# Designing a minibinder for a Corynebacterium DUF2218 domain-containing protein

Target sequence: MLYSHALVLTQRPARYGKQMAAHFAHKLETSWDGEMGTLLFVGRGKDCDDPRFAYEGTAVVTMTCVEQGLDIVIDAPEELLSRFEGVVVRHLVRFGASEDLAVTFEQKQRAE

Starting binder: SEEREDRAFEIVTRLLRENPELNYYEMARLVRRVLRRLGFTEDEVRYGLGIVELMYRDGFFASRRFEQ

The predicted pose of the binder on its target:
């Protein structure tokens, strides 16, 4: 099963995890405990009038502080991975503009 | 500074949450006014306005409802 992964190199991973959770909290179920958290994107079906939610399935963005920075995993239906990579990149690049934060995703296969 | 950017982010996030009825231009004006009154630099104000832009104009958030 395909998933998206990025390791965001930064000395301030908790800053960005907190910012992501705070920014999306008004529209999504989110969590952040200081070291890890999630964003839950729930589709409302392909017939939904709002294009932000016009898909089937659920995307879960998991953010974890690790030694090198912020580890990000996107679990979603394969056809949605690129969409949510874009959401994450656009937000983190803006939040981290002052340190020229770079975010690069790679789609990987799980061992199962 | 990074501490000041974090503070600006927190202020803007609160203003966005507390004023859901404002359109993009009204919110941007409010953010600019509040941050300048609190002594933030123009670079820090620009950072805060970037957060507003994400909320109103990013493809995930943007809709005609926010622009009307």
């Amino acid at each position: 099963m395909l998933y998206s992964h990025a390791l965001v190199l930064t000395q301030r991973p908790a800053r960005y995890g907190k910012q992501m959770a705070a920014h999306f909290a008004h529209k999504l179920e989110t969590s952040w405990d200081g070291e890890m958290g999630t964003l839950l994107f729930v589709g409302r079906g392909k017939d939904c009038d709002d294009p932000r939610f016009a898909y089937e399935g659920t995307a879960v963005v998991t953010m974890t502080c690790v030694e090198q920075g912020l580890d990000i995993v996107i679990d979603a239906p394969e056809e949605l991975l690129s969409r949510f990579e874009g959401v994450v990149v656009r937000h983190l690049v803006r939040f981290g503009a002052s340190e020229d934060l770079a975010v690069t995703f790679e789609q990987k296969q799980r061992a199962e | 500074s990074e501490e000041r950017e974090d503070r600006a982010f927190e202020i803007v996030t609160r203003l966005l949450r507390e004023n859901p009825e404002l359109n993009y231009y009204e919110m941007a004006r409010l953010v600019r006014r509040v941050l300048r009154r609190l002594g933030f630099t123009e670079d820090e104000v620009r950072y805060g306005l970037g957060i507003v832009e994400l909320m109103y104009r990013d493809g995930f958030f943007a809709s005609r409802r926010f622009e009307q």

All structures and outcomes here are computed rather than measured, with each substitution's effect inferred from a model of the complex.

## Helices 1 and 3

Binder L54, in helix 3, rests against target H91, R94 and F95. Is it fair to claim that L54→A is a better predicted binder than the starting design?

No, it is predicted to bind far worse. Alanine keeps only H91, and the binder shifts, bringing its R57 near the like-charged target R94. A methyl group is probably too small to fill leucine's place.

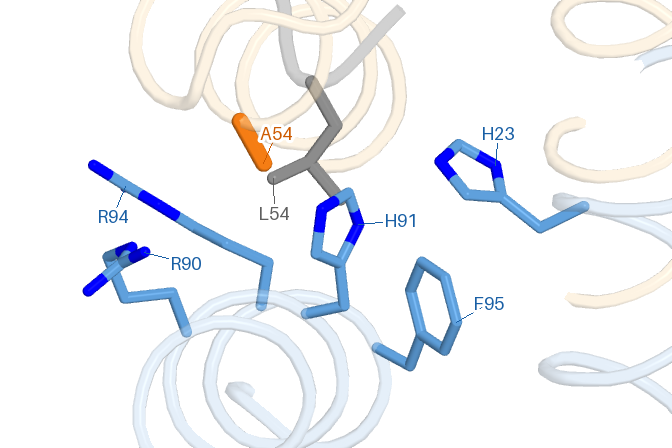
L54→A near target H91, R94 and F95, with the old side chain gray, the new one orange and target residues blue. Throughout, dashed lines are the polar contacts of just the one model drawn; some don't hold up in repeat predictions, and the text doesn't count them.

Binder F9, in helix 1, lies against target Q19 and F95. In which direction, if any, does F9→T move predicted binding?

Steeply downward. The model cannot place this variant reliably, so its contacts are unknown. Small, polar threonine is likely a poor replacement for a broad hydrophobic ring.

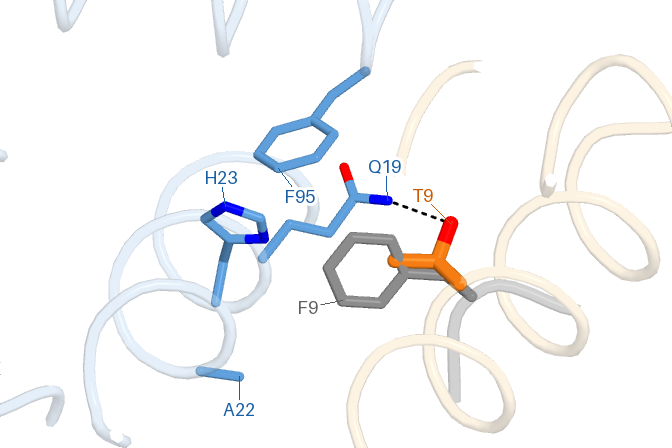
F9→T, with target Q19, A22, H23 and F95.

Binder T13, farther along helix 1, only grazes target A22. Would T13→H be a setback?

No, predicted binding improves, and this becomes the best design so far. Histidine hydrogen-bonds to target H23 and H26 and leans against H23. Binder F9 also gains target A22, and binder E2 forms a salt bridge with target R15. The longer, polar side chain seems to reach partners that threonine cannot.

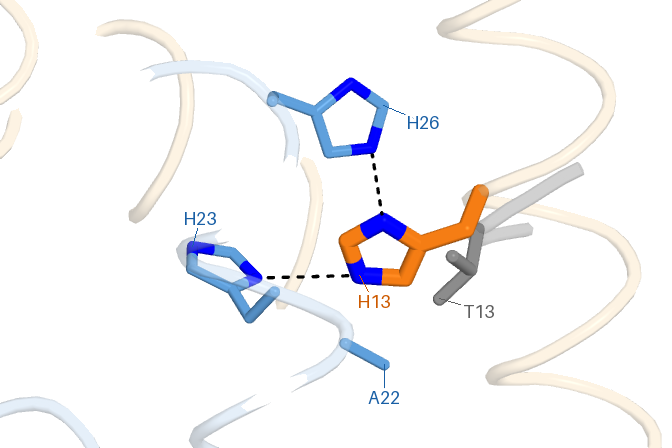
T13→H, with target A22, H23 and H26.

With T13→H carried forward, binder L54 still meets target H91, R94 and F95. Is L54→V predicted to strengthen or weaken binding?

It is predicted to weaken it greatly. Valine keeps H91 and R94 but misses F95, and the hydrogen bond from binder G50's backbone to target R94 disappears. Being hydrophobic is apparently insufficient without leucine's reach.

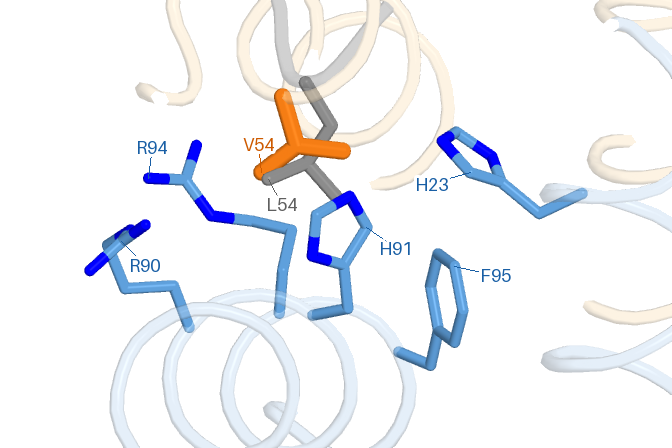
L54→V, with target H91, R94 and F95.

Binder F9 now touches target Q19, A22 and F95. What happens to predicted binding with F9→A?

It falls sharply. Alanine makes no lasting contact, binder I51 loses target F95, and binder E5 loses its hydrogen bond to target S98. The ring may help seat both helices around F95.

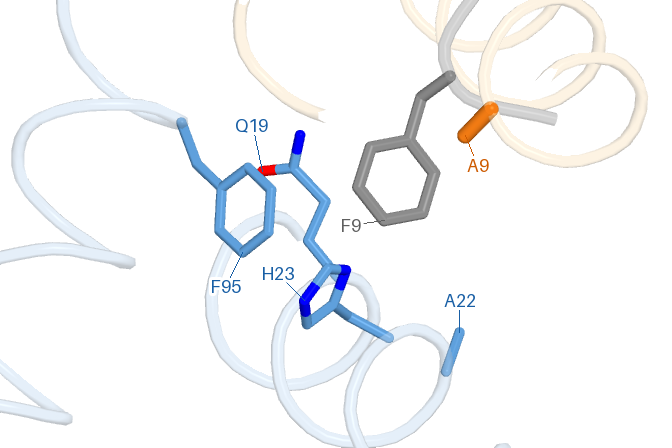
F9→A, with target Q19, A22 and F95.

Binder E53, in helix 3, forms a salt bridge with target R94. Would you agree that E53→Y should outperform the best design so far?

The prediction disagrees: binding is much worse. Tyrosine lies against R94 but has no charge to pair with it. Binder G50 loses its bond to R94, and binder R57 approaches the like-charged target R90. The acid probably helps position this part of the helix.

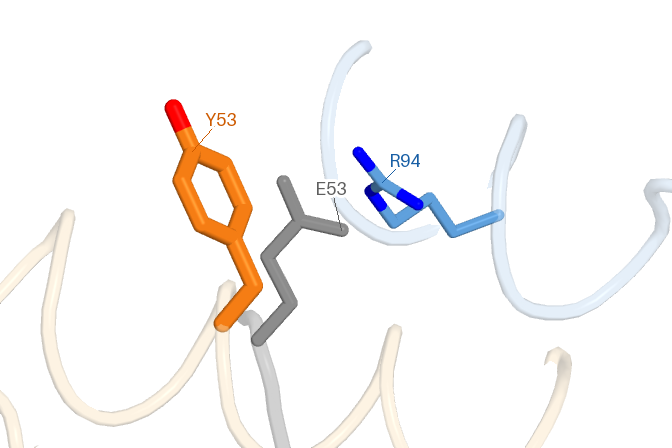
E53→Y, with target R94.

## The loop after helix 3

Binder F60, in the loop, nestles among target F24, L28, F41, R52, F53 and V87. Which way does predicted binding go with F60→L?

It goes down. Leucine touches only target R83 and V87, while binder F61 trades target H23 and H91 for F41. This pocket, rich in phenylalanines, likely suits a flat ring better than a smaller, branched side chain.

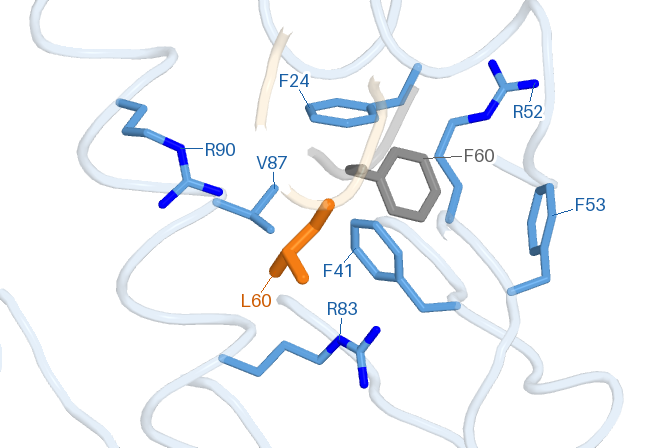
F60→L, with target F24, F41, R52, F53, R83 and V87.

Next door, binder F61 contacts target H23, F24, K27 and H91. Would F61→L be a step backward?

Yes, modelled binding worsens. Leucine gives up those partners for target H26, and binder F60 loses target L28. The adjacent rings may help hold each other in place.

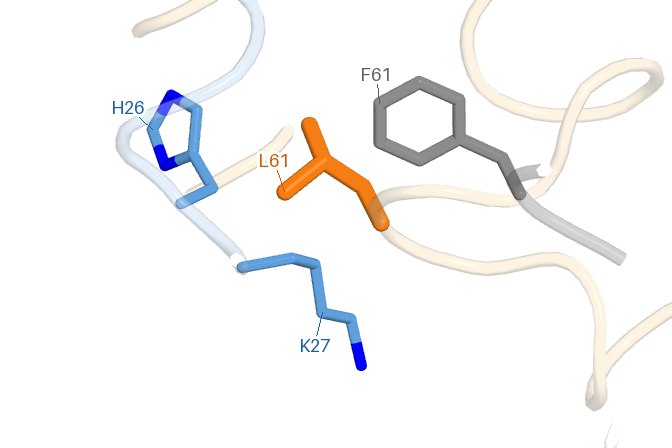
F61→L, with the old binder laid onto the new pose and target H26 and K27 drawn.

## Across the binding face

Back in helix 3, binder E53 pairs with target R94. Does E53→R strengthen or weaken predicted binding?

It weakens it. Positive charge now faces positive charge, binder G50's bond to R94 is lost, and binder I51 leaves target F95. Both replacements for E53 remove the salt bridge, the likely shared cause. The contacts do not explain why tyrosine fares worse than arginine.

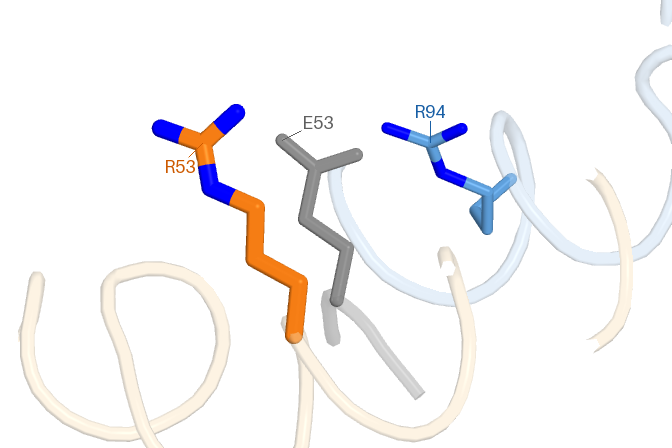
E53→R, with target R94.

Binder L54 sits against target H91, R94 and F95. What happens if L54→A is introduced again, this time with binder H13 present?

Predicted binding again drops heavily. Alanine retains only R94, binder I51 loses target F95, and binder F61 loses target H91. The gain in helix 1 evidently cannot make up for the missing bulk.

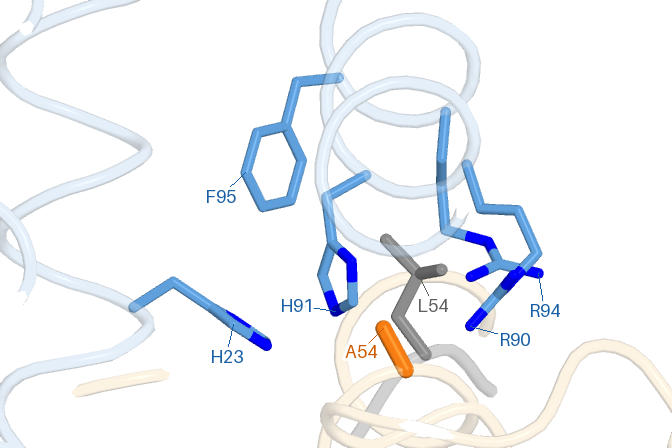
L54→A in the H13 design, with target H91, R94 and F95.

In helix 1, binder F9 covers target Q19, A22 and F95. Does the claim that F9→L improves on the best design so far hold up?

No, predicted binding is far poorer. No dependable placement emerges, so there are no contacts to interpret. Since leucine is also hydrophobic, the result suggests that the ring's size and shape matter.

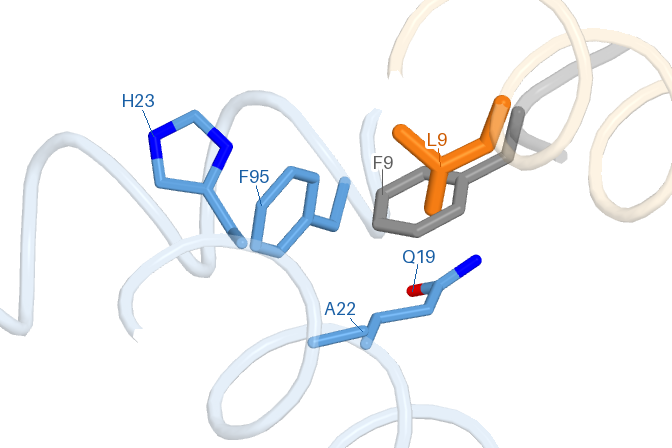
F9→L, with target Q19, A22 and F95.

Binder D58, in the loop, forms a salt bridge with target R90 and touches target H91. In which direction does D58→H shift predicted binding?

Downward. Histidine contacts R90 and makes a backbone hydrogen bond with it, but the salt bridge is gone, and binder F61 leaves target H23, F24 and K27. The charge pair may keep the loop correctly seated.

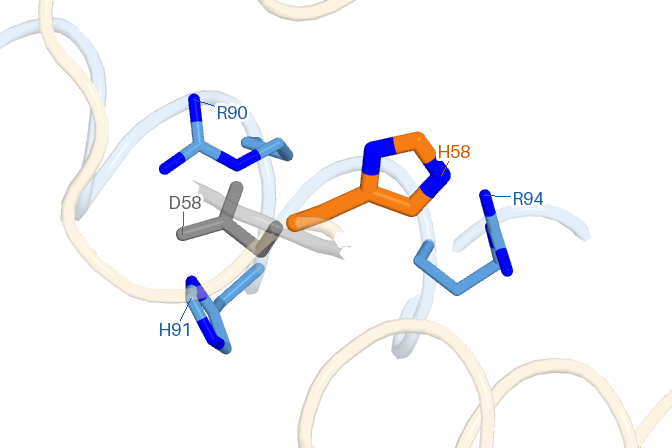
D58→H, with target R90, H91 and R94.

The target's H91, R94 and F95 surround binder L54. Would L54→Q set the design back?

Yes, by a large predicted margin. Glutamine hydrogen-bonds to H91 and still touches R94, but loses F95, and binder G50's bond to R94 breaks. Every replacement for L54 gives up F95, suggesting that nonpolar contact there matters more than an added hydrogen bond.

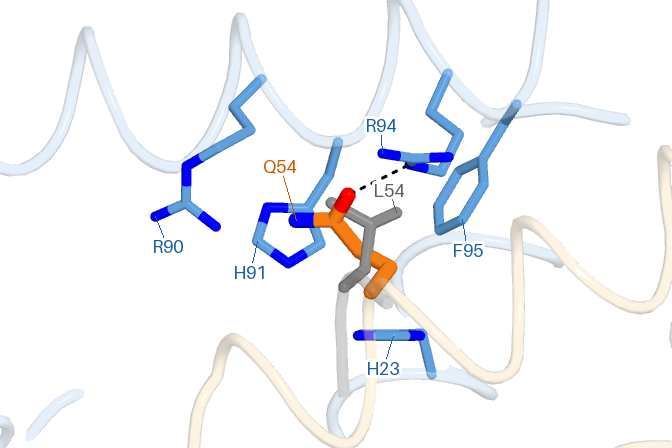
L54→Q, with target H91, R94 and F95.

## The face of helix 1

Binder E2, at the start of helix 1, lies against target R12 and R15 and forms salt bridges with both. Is E2→I expected to strengthen or weaken binding?

It is expected to strengthen it, and this becomes the best design so far. Isoleucine forfeits the salt bridges but touches R12, R15 and target E99, while binder F60 gains target K27. In the starting design, E2 sat near the like-charged E99. A neutral side chain may avoid that repulsion while fitting against the arginines' carbon chains.

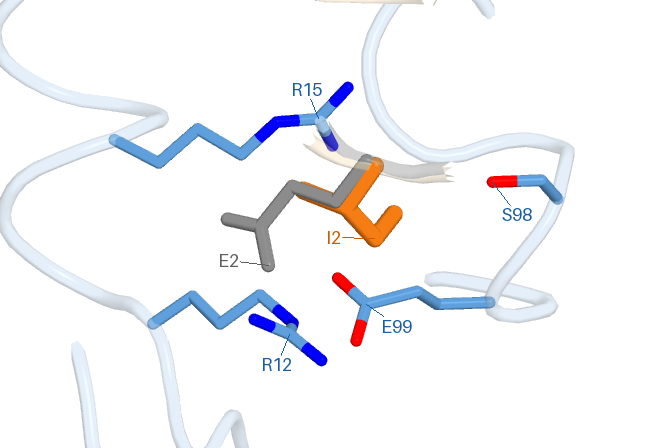
E2→I, with target R12, R15 and E99.

Both E2→I and T13→H are now in place, and binder F9 still meets target Q19, A22 and F95. What does F9→Y do to predicted binding?

Binding decreases in the model, though less than with threonine, alanine or leucine. Tyrosine keeps those contacts and adds hydrogen bonds to the target backbone at Q19 and H23. Binder F60 loses target K27, however, and binder F61 loses target H91. The ring probably preserves the local fit, while accommodating the hydroxyl may nudge the binder.

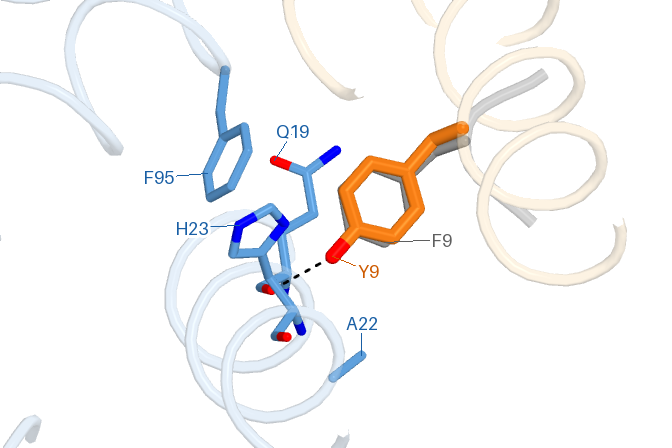
F9→Y, with target Q19, A22, H23 and F95.

Against the same target Q19, A22 and F95, can F9→D be claimed to give a better predicted binder?

No, it is predicted to be far worse. Aspartate merely brushes Q19, binder H13 loses its hydrogen bond to target H23, and binder F61 leaves target F24. A short, charged side chain seems ill suited to a site that favors a nonpolar ring.

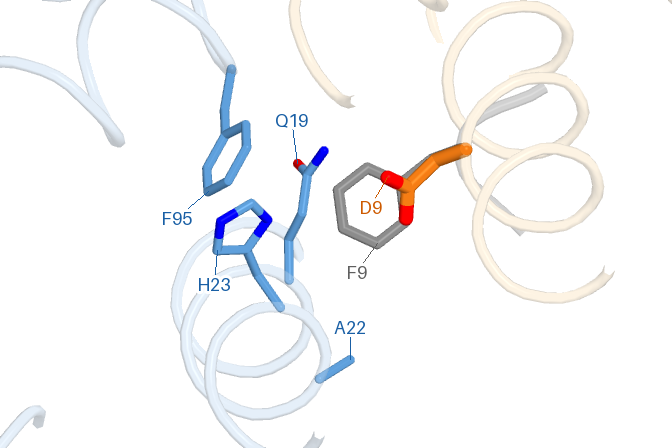
F9→D, with target Q19, A22 and F95.

## The whole interface

The best design overall carries E2→I/T13→H. It is predicted to bind far better than the starting design, and its interface is modelled with confidence.

Final binder: SIEREDRAFEIVHRLLRENPELNYYEMARLVRRVLRRLGFTEDEVRYGLGIVELMYRDGFFASRRFEQ

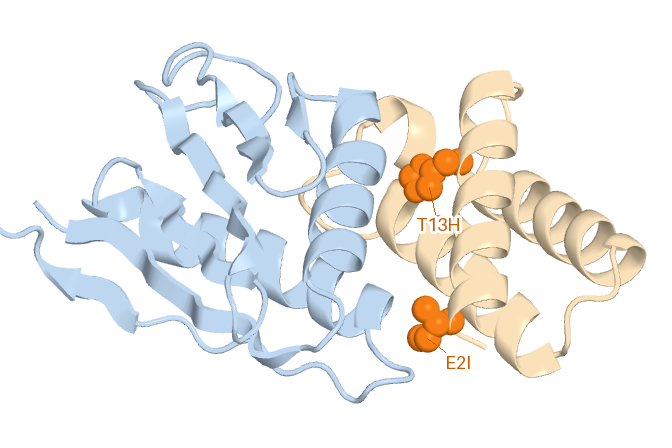
The final complex, with the target pale blue, the binder pale orange and the side chains that differ from the start as orange spheres.

The predictions favor a hydrophobic center around target F95, with phenylalanine at binder position 9 and leucine at 54. Binder Y47 and I51 also touch F95, though neither was varied. In the loop, binder F60 and F61 both do better than leucine against the patch around target F24.

Around this center, the predictions favor acids at binder positions 53 and 58, facing target R94 and R90. Histidine at binder position 13 reaches target H23 and H26. At binder position 2, where target arginines lie close to E99, isoleucine does better than glutamate.

The changes to avoid are smaller or more polar side chains at binder positions 9 and 54, loss of the loop's rings, and removal of the acids at 53 and 58. A new hydrogen bond is not enough for a predicted gain when established contacts are lost along with it.